Substitutions in a minibinder against a Bacteroidales PepSY-like protein

A phenylalanine in the C-terminal loop stood out in a heavily charged site on the target, a putative beta-lactamase-inhibitor-like PepSY-like domain-containing protein from Bacteroidales. The starting design, an 84-residue minibinder, met this site mainly through helices 2 and 4. All complex structures were predicted, and effects on binding were computed from them rather than measured.

Target sequence: MKNFMKIRNLFFNTLVCAALTACTGDSTSGLPSGAKSFLNKHFSDVEISNVESDDDSDVEVTLENSIRIRFDRRGTWEEINTKKNGMSESLKKLLPNQINNYVSKNYPGRVIRKVERKKYGYEVTLNKPDPVVLKFTKGGAHIPEDEFAQ

Starting binder sequence: MKEELIRRYIEILEEYGFSGTRSRKRRAFLNFYDQLEMIGAKPSQYKEALRIAEEVFKEGKRRGLTYDQIDDLMYFELKRRLRR

The two are predicted to dock like this:
Amino acid sequence: MKNFMKIRNLFFNTLVCAALTACTGDSTSGLPSGAKSFLNKHFSDVEISNVESDDDSDVEVTLENSIRIRFDRRGTWEEINTKKNGMSESLKKLLPNQINNYVSKNYPGRVIRKVERKKYGYEVTLNKPDPVVLKFTKGGAHIPEDEFAQ
Amino acid sequence: MKEELIRRYIEILEEYGFSGTRSRKRRAFLNFYDQLEMIGAKPSQYKEALRIAEEVFKEGKRRGLTYDQIDDLMYFELKRRLRR
Repeated sequence: MKNFMKIRNLFFNTLVCAALTACTGDSTSGLPSGAKSFLNKHFSDVEISNVESDDDSDVEVTLENSIRIRFDRRGTWEEINTKKNGMSESLKKLLPNQINNYVSKNYPGRVIRKVERKKYGYEVTLNKPDPVVLKFTKGGAHIPEDEFAQ
Repeated sequence: MKEELIRRYIEILEEYGFSGTRSRKRRAFLNFYDQLEMIGAKPSQYKEALRIAEEVFKEGKRRGLTYDQIDDLMYFELKRRLRR
């Protein structure tokens, strides 16, 4: 019965979409293809907030939910900081299973806040209330805490 | 408040020989700020946090520590001295 309202907003949205498309296109233009693939796989439902290139050719991406990912020049992830979101199941698959098992066994109920690739392997940071930093080899073996803090 | 914290932190980096690019200084500050968030530090503690950071960089320069080692020491000292 009342169908006359359907057409007039379609063209207004077209102009808005064109402007958004131009801005969105620029937000991803500096990313290596590996980084784009990573974001599509693990964060397809989250918009990019910022992209910043390092003079060392690393690229840091900040998502709208405050998650930060740093990629090397080849698009390989170097650091994932989920803040309080915690690592998703797809992100946990990036780590050797021994790391995920160690955390679930020794720190039940805790989530992984941050993971960083290191020369020795991985550094893993658990969330509050008492943040814990754990170090693992490339194969996922736990490296006992040393006196690096002293 | 955050802008002042950034400015003071970058001054410490430059004072103690961490003279990288703007992007590397920004990343170093973001790491420091994330450590503060992780331990639940309040804005009223930021002045003490900067004092701790200066002590850590001074010690790191004296001992010839890498930035990764300084970052580890920073987290340990912030957690120990600013705990809630």

Each step made substitutions in the working design, the best binder up to that point, and was compared with it.

Step 1. R22A, S23N and R24M altered the start of helix 2, where Arg22 grazed target Glu52, Ser23 rested on target Asp54 and Arg24 formed a salt bridge with target Asp56. Predicted affinity decreased, and the variant was dropped. It could not be placed reliably, perhaps because removing the arginines weakened attraction to this acidic patch.

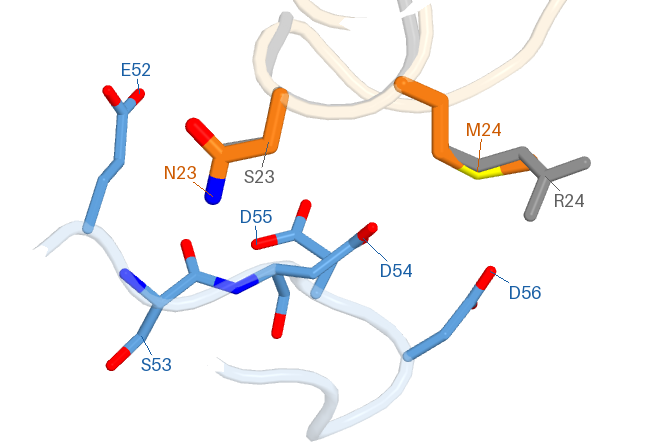
S23N and R24M are overlaid on the earlier pose, with old side chains gray, new ones orange, and target Glu52 through Asp56 blue. In every panel, a dashed line is a polar contact in that particular model; the discussion ignores those that don't recur across predictions.

Step 2. N31K, K42P and F76R were made together. Binder Asn31 had brushed target Glu79, Lys42 lay in a binder loop without steady contact, and binder Phe76 had packed against target Ala149. Predicted affinity increased, and all three were kept. Lys31 formed salt bridges with target Glu79 and Glu116 despite nearby target Arg70, while Arg76 retained the packing. In the shifted pose, binder Asp34 also reached target Lys114. The new charge pairs plausibly helped, although no substitution was isolated.

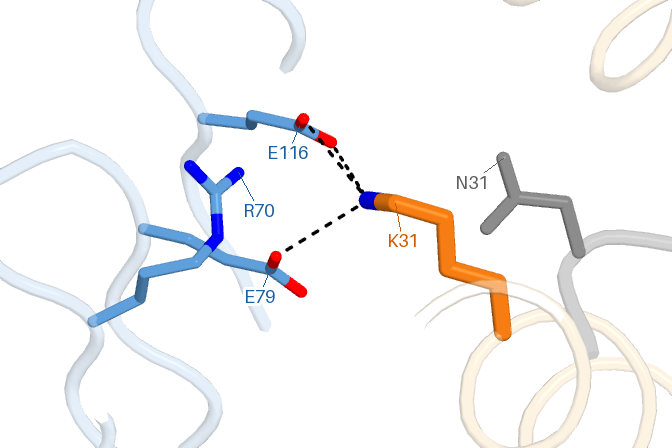
N31K is shown with target Arg70, Glu79 and Glu116.

Step 3. E3F and K25E replaced residues with no steady target partner, and L73K replaced one that grazed target Phe148. Predicted affinity was essentially unchanged, so the working design stood. The pose shifted and binder Thr21 met target Asp55, but no new side chain engaged the target, which may explain the neutral result.

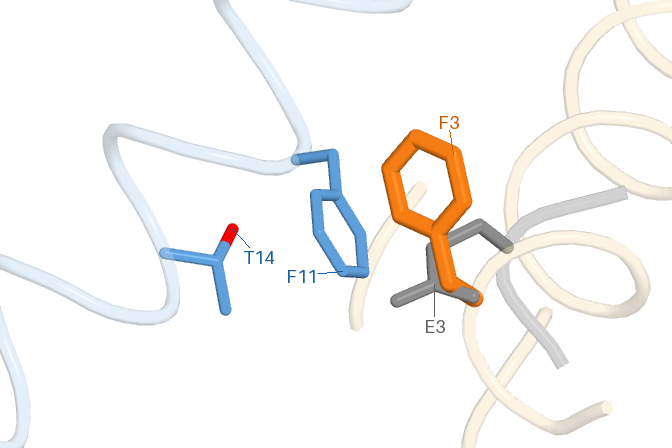
E3F is shown with target Phe11 and Thr14.

Step 4. Y75L replaced a helix 4 tyrosine that lay against target Val133. A large increase in predicted affinity followed, and the substitution was carried forward. Leu75 packed against target Pro131 as the pose shifted. Binder Ser23 gained a hydrogen bond to the target Asp55 backbone and binder Glu37 paired with target Arg113, while binder Lys31 lost target Glu79. The smaller nonpolar side chain probably let the helices seat better.

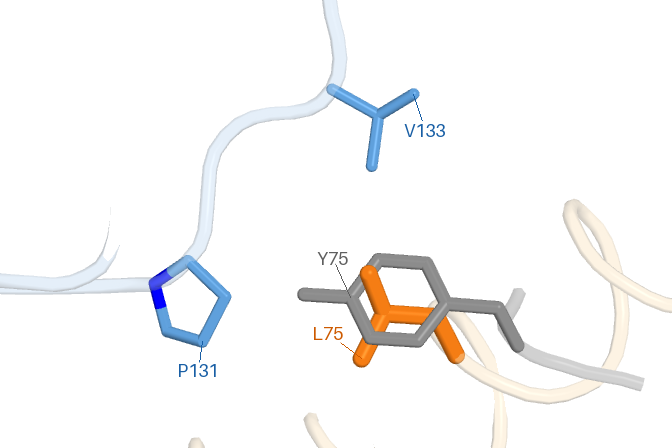
Y75L is shown with target Pro131 and Val133.

Step 5. D34S, Q69V and K79S were combined. Asp34 had hydrogen-bonded to target Asn81 and paired with target Lys83, Arg113 and Lys114. Gln69 had rested on target Phe148, and Lys79 had engaged target Asp130 and the Pro131 backbone. Predicted affinity decreased sharply, and the variant was discarded. No dependable pose emerged. Removing the acid from a basic cluster was a likely cause, though the other substitutions may have contributed.

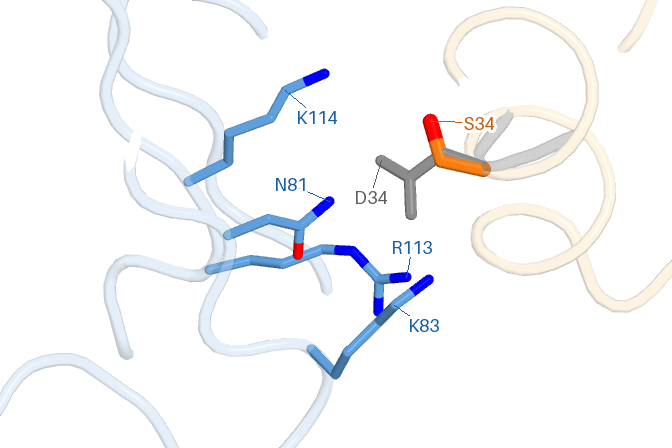
D34S is overlaid on the earlier pose beside target Asn81, Lys83, Arg113 and Lys114.

Step 6. R63K exchanged a helix 3 arginine that lightly touched target Phe148. Predicted affinity held about level, and the substitution was not adopted. Lys63 only brushed target Gln150, consistent with a conservative change at the interface edge.

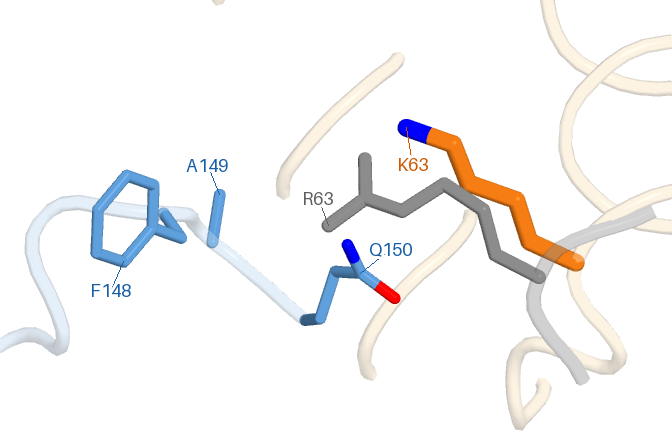
R63K is shown with target Phe148, Ala149 and Gln150.

Step 7. R24Y and M38Q replaced the arginine paired with target Asp56 and a methionine nestled among target Arg113, Thr125, Asn127 and Pro131. The decrease in predicted affinity was large, and neither was kept. The pose was uncertain. Polar glutamine may have packed less well than methionine, but its effect could not be separated from the arginine's removal.

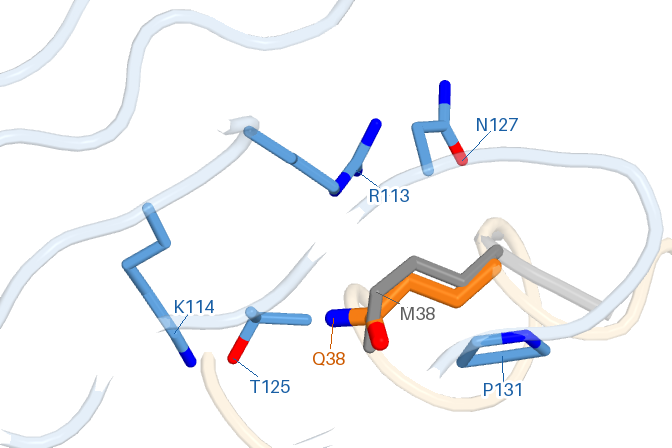
M38Q is shown with target Arg113, Thr125, Asn127 and Pro131.

Step 8. R63Q and D68A changed the arginine near target Phe148 and a helix 4 aspartate salt-bridged to target Lys118. Predicted affinity decreased greatly, leaving the working design in place. Neither new residue made steady contact. Since Arg63 had been peripheral, the lost salt bridge seemed the likelier cause.

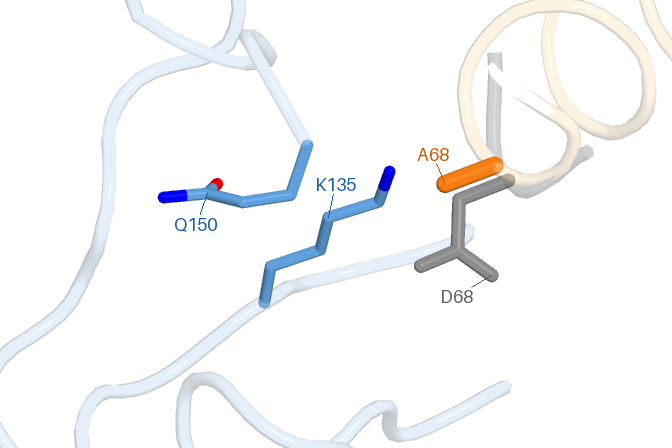
D68A is shown near target Lys135 and Gln150, with the old binder overlaid on the new pose.

Step 9. R27H and K31L altered helix 2. Arg27 had paired with target Asp54 and Asp58 while lying against target Arg70, and Lys31 had paired with target Glu116. The variant was set aside after a large decrease in predicted affinity. His27 hydrogen-bonded to target Arg70 and Glu79, Leu31 made only glancing contacts, and the shifted pose cost binder Asp34 and Arg76 some interactions. The hydrogen bonds apparently could not replace the salt bridges.

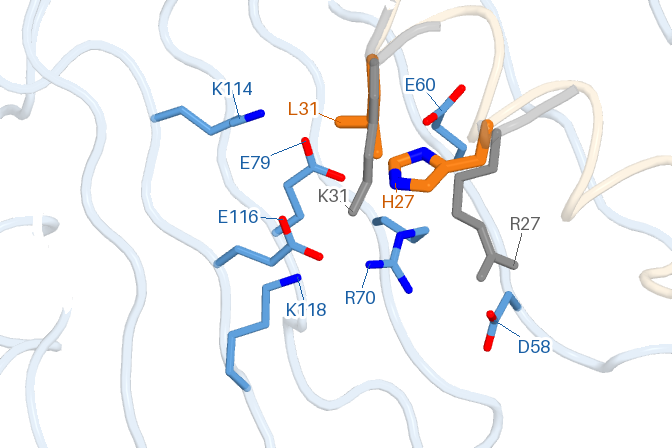
R27H and K31L are shown with target Asp58, Arg70, Glu79, Lys114 and Glu116.

Step 10. I39Y, R63I and L73V replaced an isoleucine packed against target Pro131 and two residues that grazed target Phe148. Predicted affinity decreased steeply, and none was retained. The binder had no reliable placement. Tyrosine may have been too bulky beside the proline, although it was not tested alone.

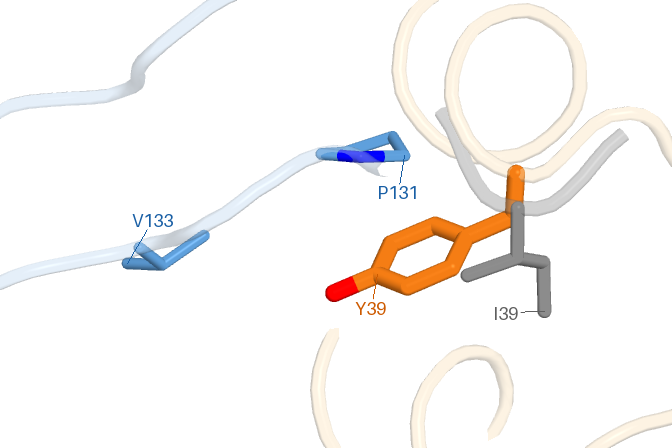
I39Y is shown with target Pro131 and Val133.

Step 11. L65F and Y67W enlarged a loop leucine resting on target Phe148 and a helix 4 tyrosine without steady contact. Predicted affinity increased, and both entered the working design. Phe65 packed against target Phe148, while Trp67 found no partner. As the pose shifted, target Asp56 gained a hydrogen bond from binder Ser23 and lost its salt bridge with binder Arg24. Aromatic packing was a plausible reason, but Trp67 could have acted indirectly.

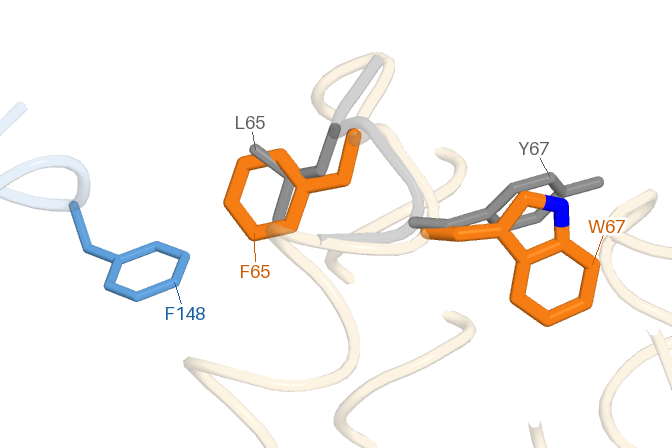
L65F and Y67W are shown with target Phe148.

Step 12. R27S, D34R and M38Q changed residues that contacted, respectively, the target's acidic patch (Asp54, Asp56, Asp58), its basic cluster (Lys83, Arg113, Lys114) and its surface around Thr125. Predicted affinity decreased markedly, and the variant was dropped. No trustworthy pose was found. Lost charge pairing, repulsion of Arg34 by the basic cluster and poorer packing could all have contributed.

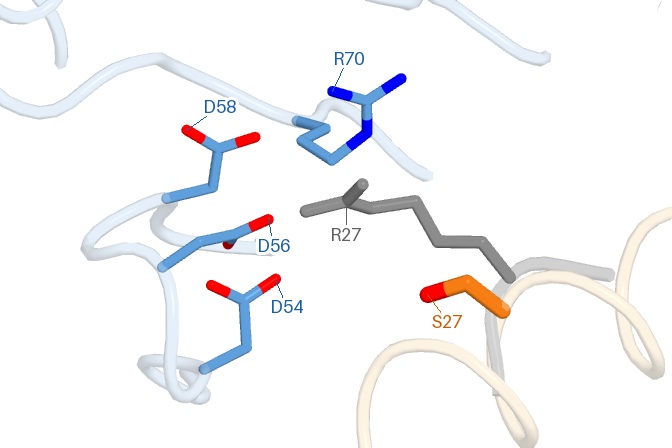
R27S is overlaid on the earlier pose beside target Asp54, Asp56, Asp58 and Arg70.

Step 13. I6M, Y16K and K47E changed residues in helices 1 and 3 that lacked steady target contacts. An increase in predicted affinity made this the working design. The new residues also had no steady partners. Hydrogen bonds rearranged elsewhere, with binder Arg63 reaching the target Ala149 backbone, but the contacts did not clearly explain the gain.

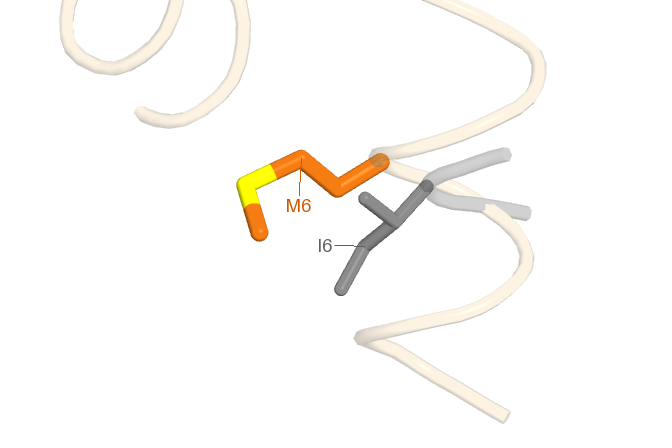
I6M is shown with no target residue close enough to draw.

Step 14. D68W replaced the aspartate that paired with target Lys118 near target Glu123. Predicted affinity decreased sharply, so aspartate stayed. Trp68 lay against target Tyr120 and Lys135, and binder Gln69 lost its hydrogen bond to target Asp146. Together with step 8, this suggested that the position needed negative charge more than nonpolar surface.

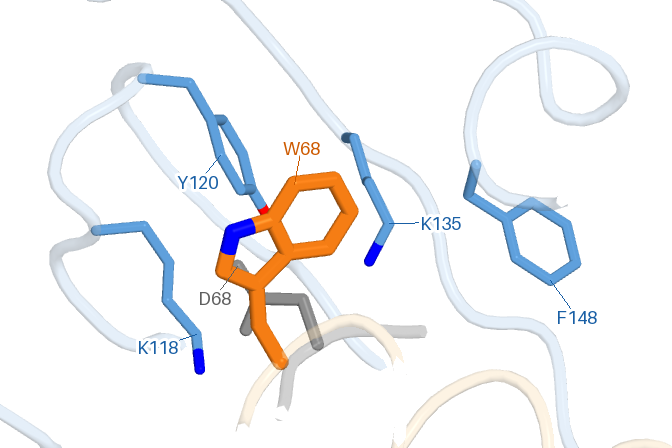
D68W is shown with target Lys118, Tyr120, Lys135 and Phe148.

Step 15. D72E lengthened a helix 4 acid that paired with target Lys135 and touched target Phe148, close to target Glu123. Predicted affinity decreased, and the substitution was rejected. Glu72 kept the same partners, but binder Arg63 and Gln69 lost hydrogen bonds to the target's C-terminal loop. The extra methylene may have disturbed the fit there.

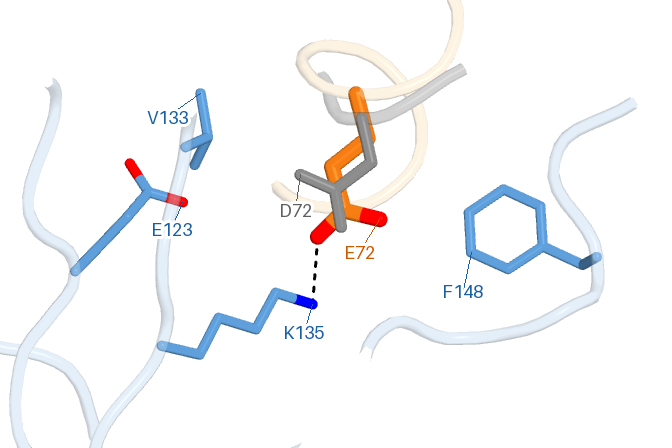
D72E is shown with target Glu123, Val133, Lys135 and Phe148.

Step 16. K31D reversed the charge of the lysine paired with target Glu116, near target Lys114 and Lys118. The result was a decrease in predicted affinity, and lysine was retained. Asp31 paired with target Lys114 but sat near target Glu79, and binder Asp34 lost its own bridge to that lysine. The new acid probably met repulsion while competing with its neighbor.

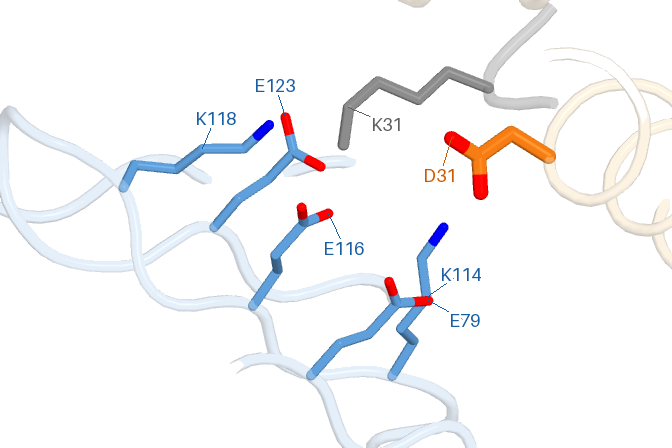
K31D is shown with target Glu79, Lys114, Glu116 and Lys118.

The best design came from step 13 and carried I6M, Y16K, N31K, K42P, K47E, L65F, Y67W, Y75L and F76R. Its interface was modelled with confidence, and its predicted affinity was far above that of the starting design.

Final binder sequence: MKEELMRRYIEILEEKGFSGTRSRKRRAFLKFYDQLEMIGAPPSQYEEALRIAEEVFKEGKRRGFTWDQIDDLMLRELKRRLRR

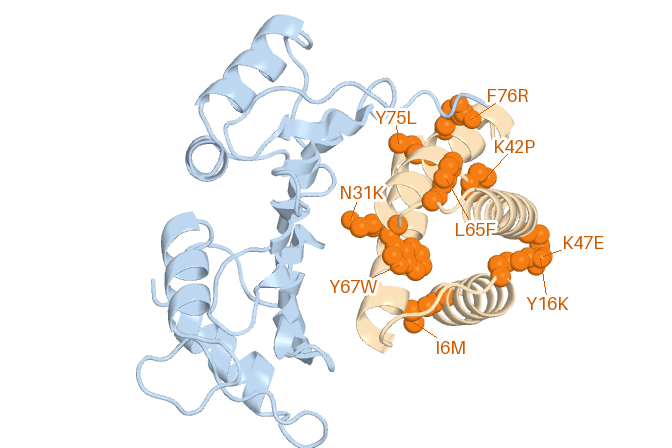
The final complex is shown with the target pale blue, the binder pale orange, and side chains that differ from the start as orange spheres.

Overall, the predictions favored a binder whose charges complemented each target patch. On helix 2, this meant Arg27 facing the target's aspartates, Lys31 facing target Glu116, and Asp34 facing the target's basic cluster. On helix 4, it meant aspartates at 68 and 72, opposite target Lys118 and Lys135. Nonpolar packing was favored around target Pro131, through binder Met38, Ile39 and especially Leu75, and against target Phe148, through binder Phe65. Of these positions, only 31, 68, 72 and 75 were tested singly. The predictions argued against removing or reversing the central charges, lengthening the acid at 72, or placing polar or bulky aromatic side chains against target Pro131.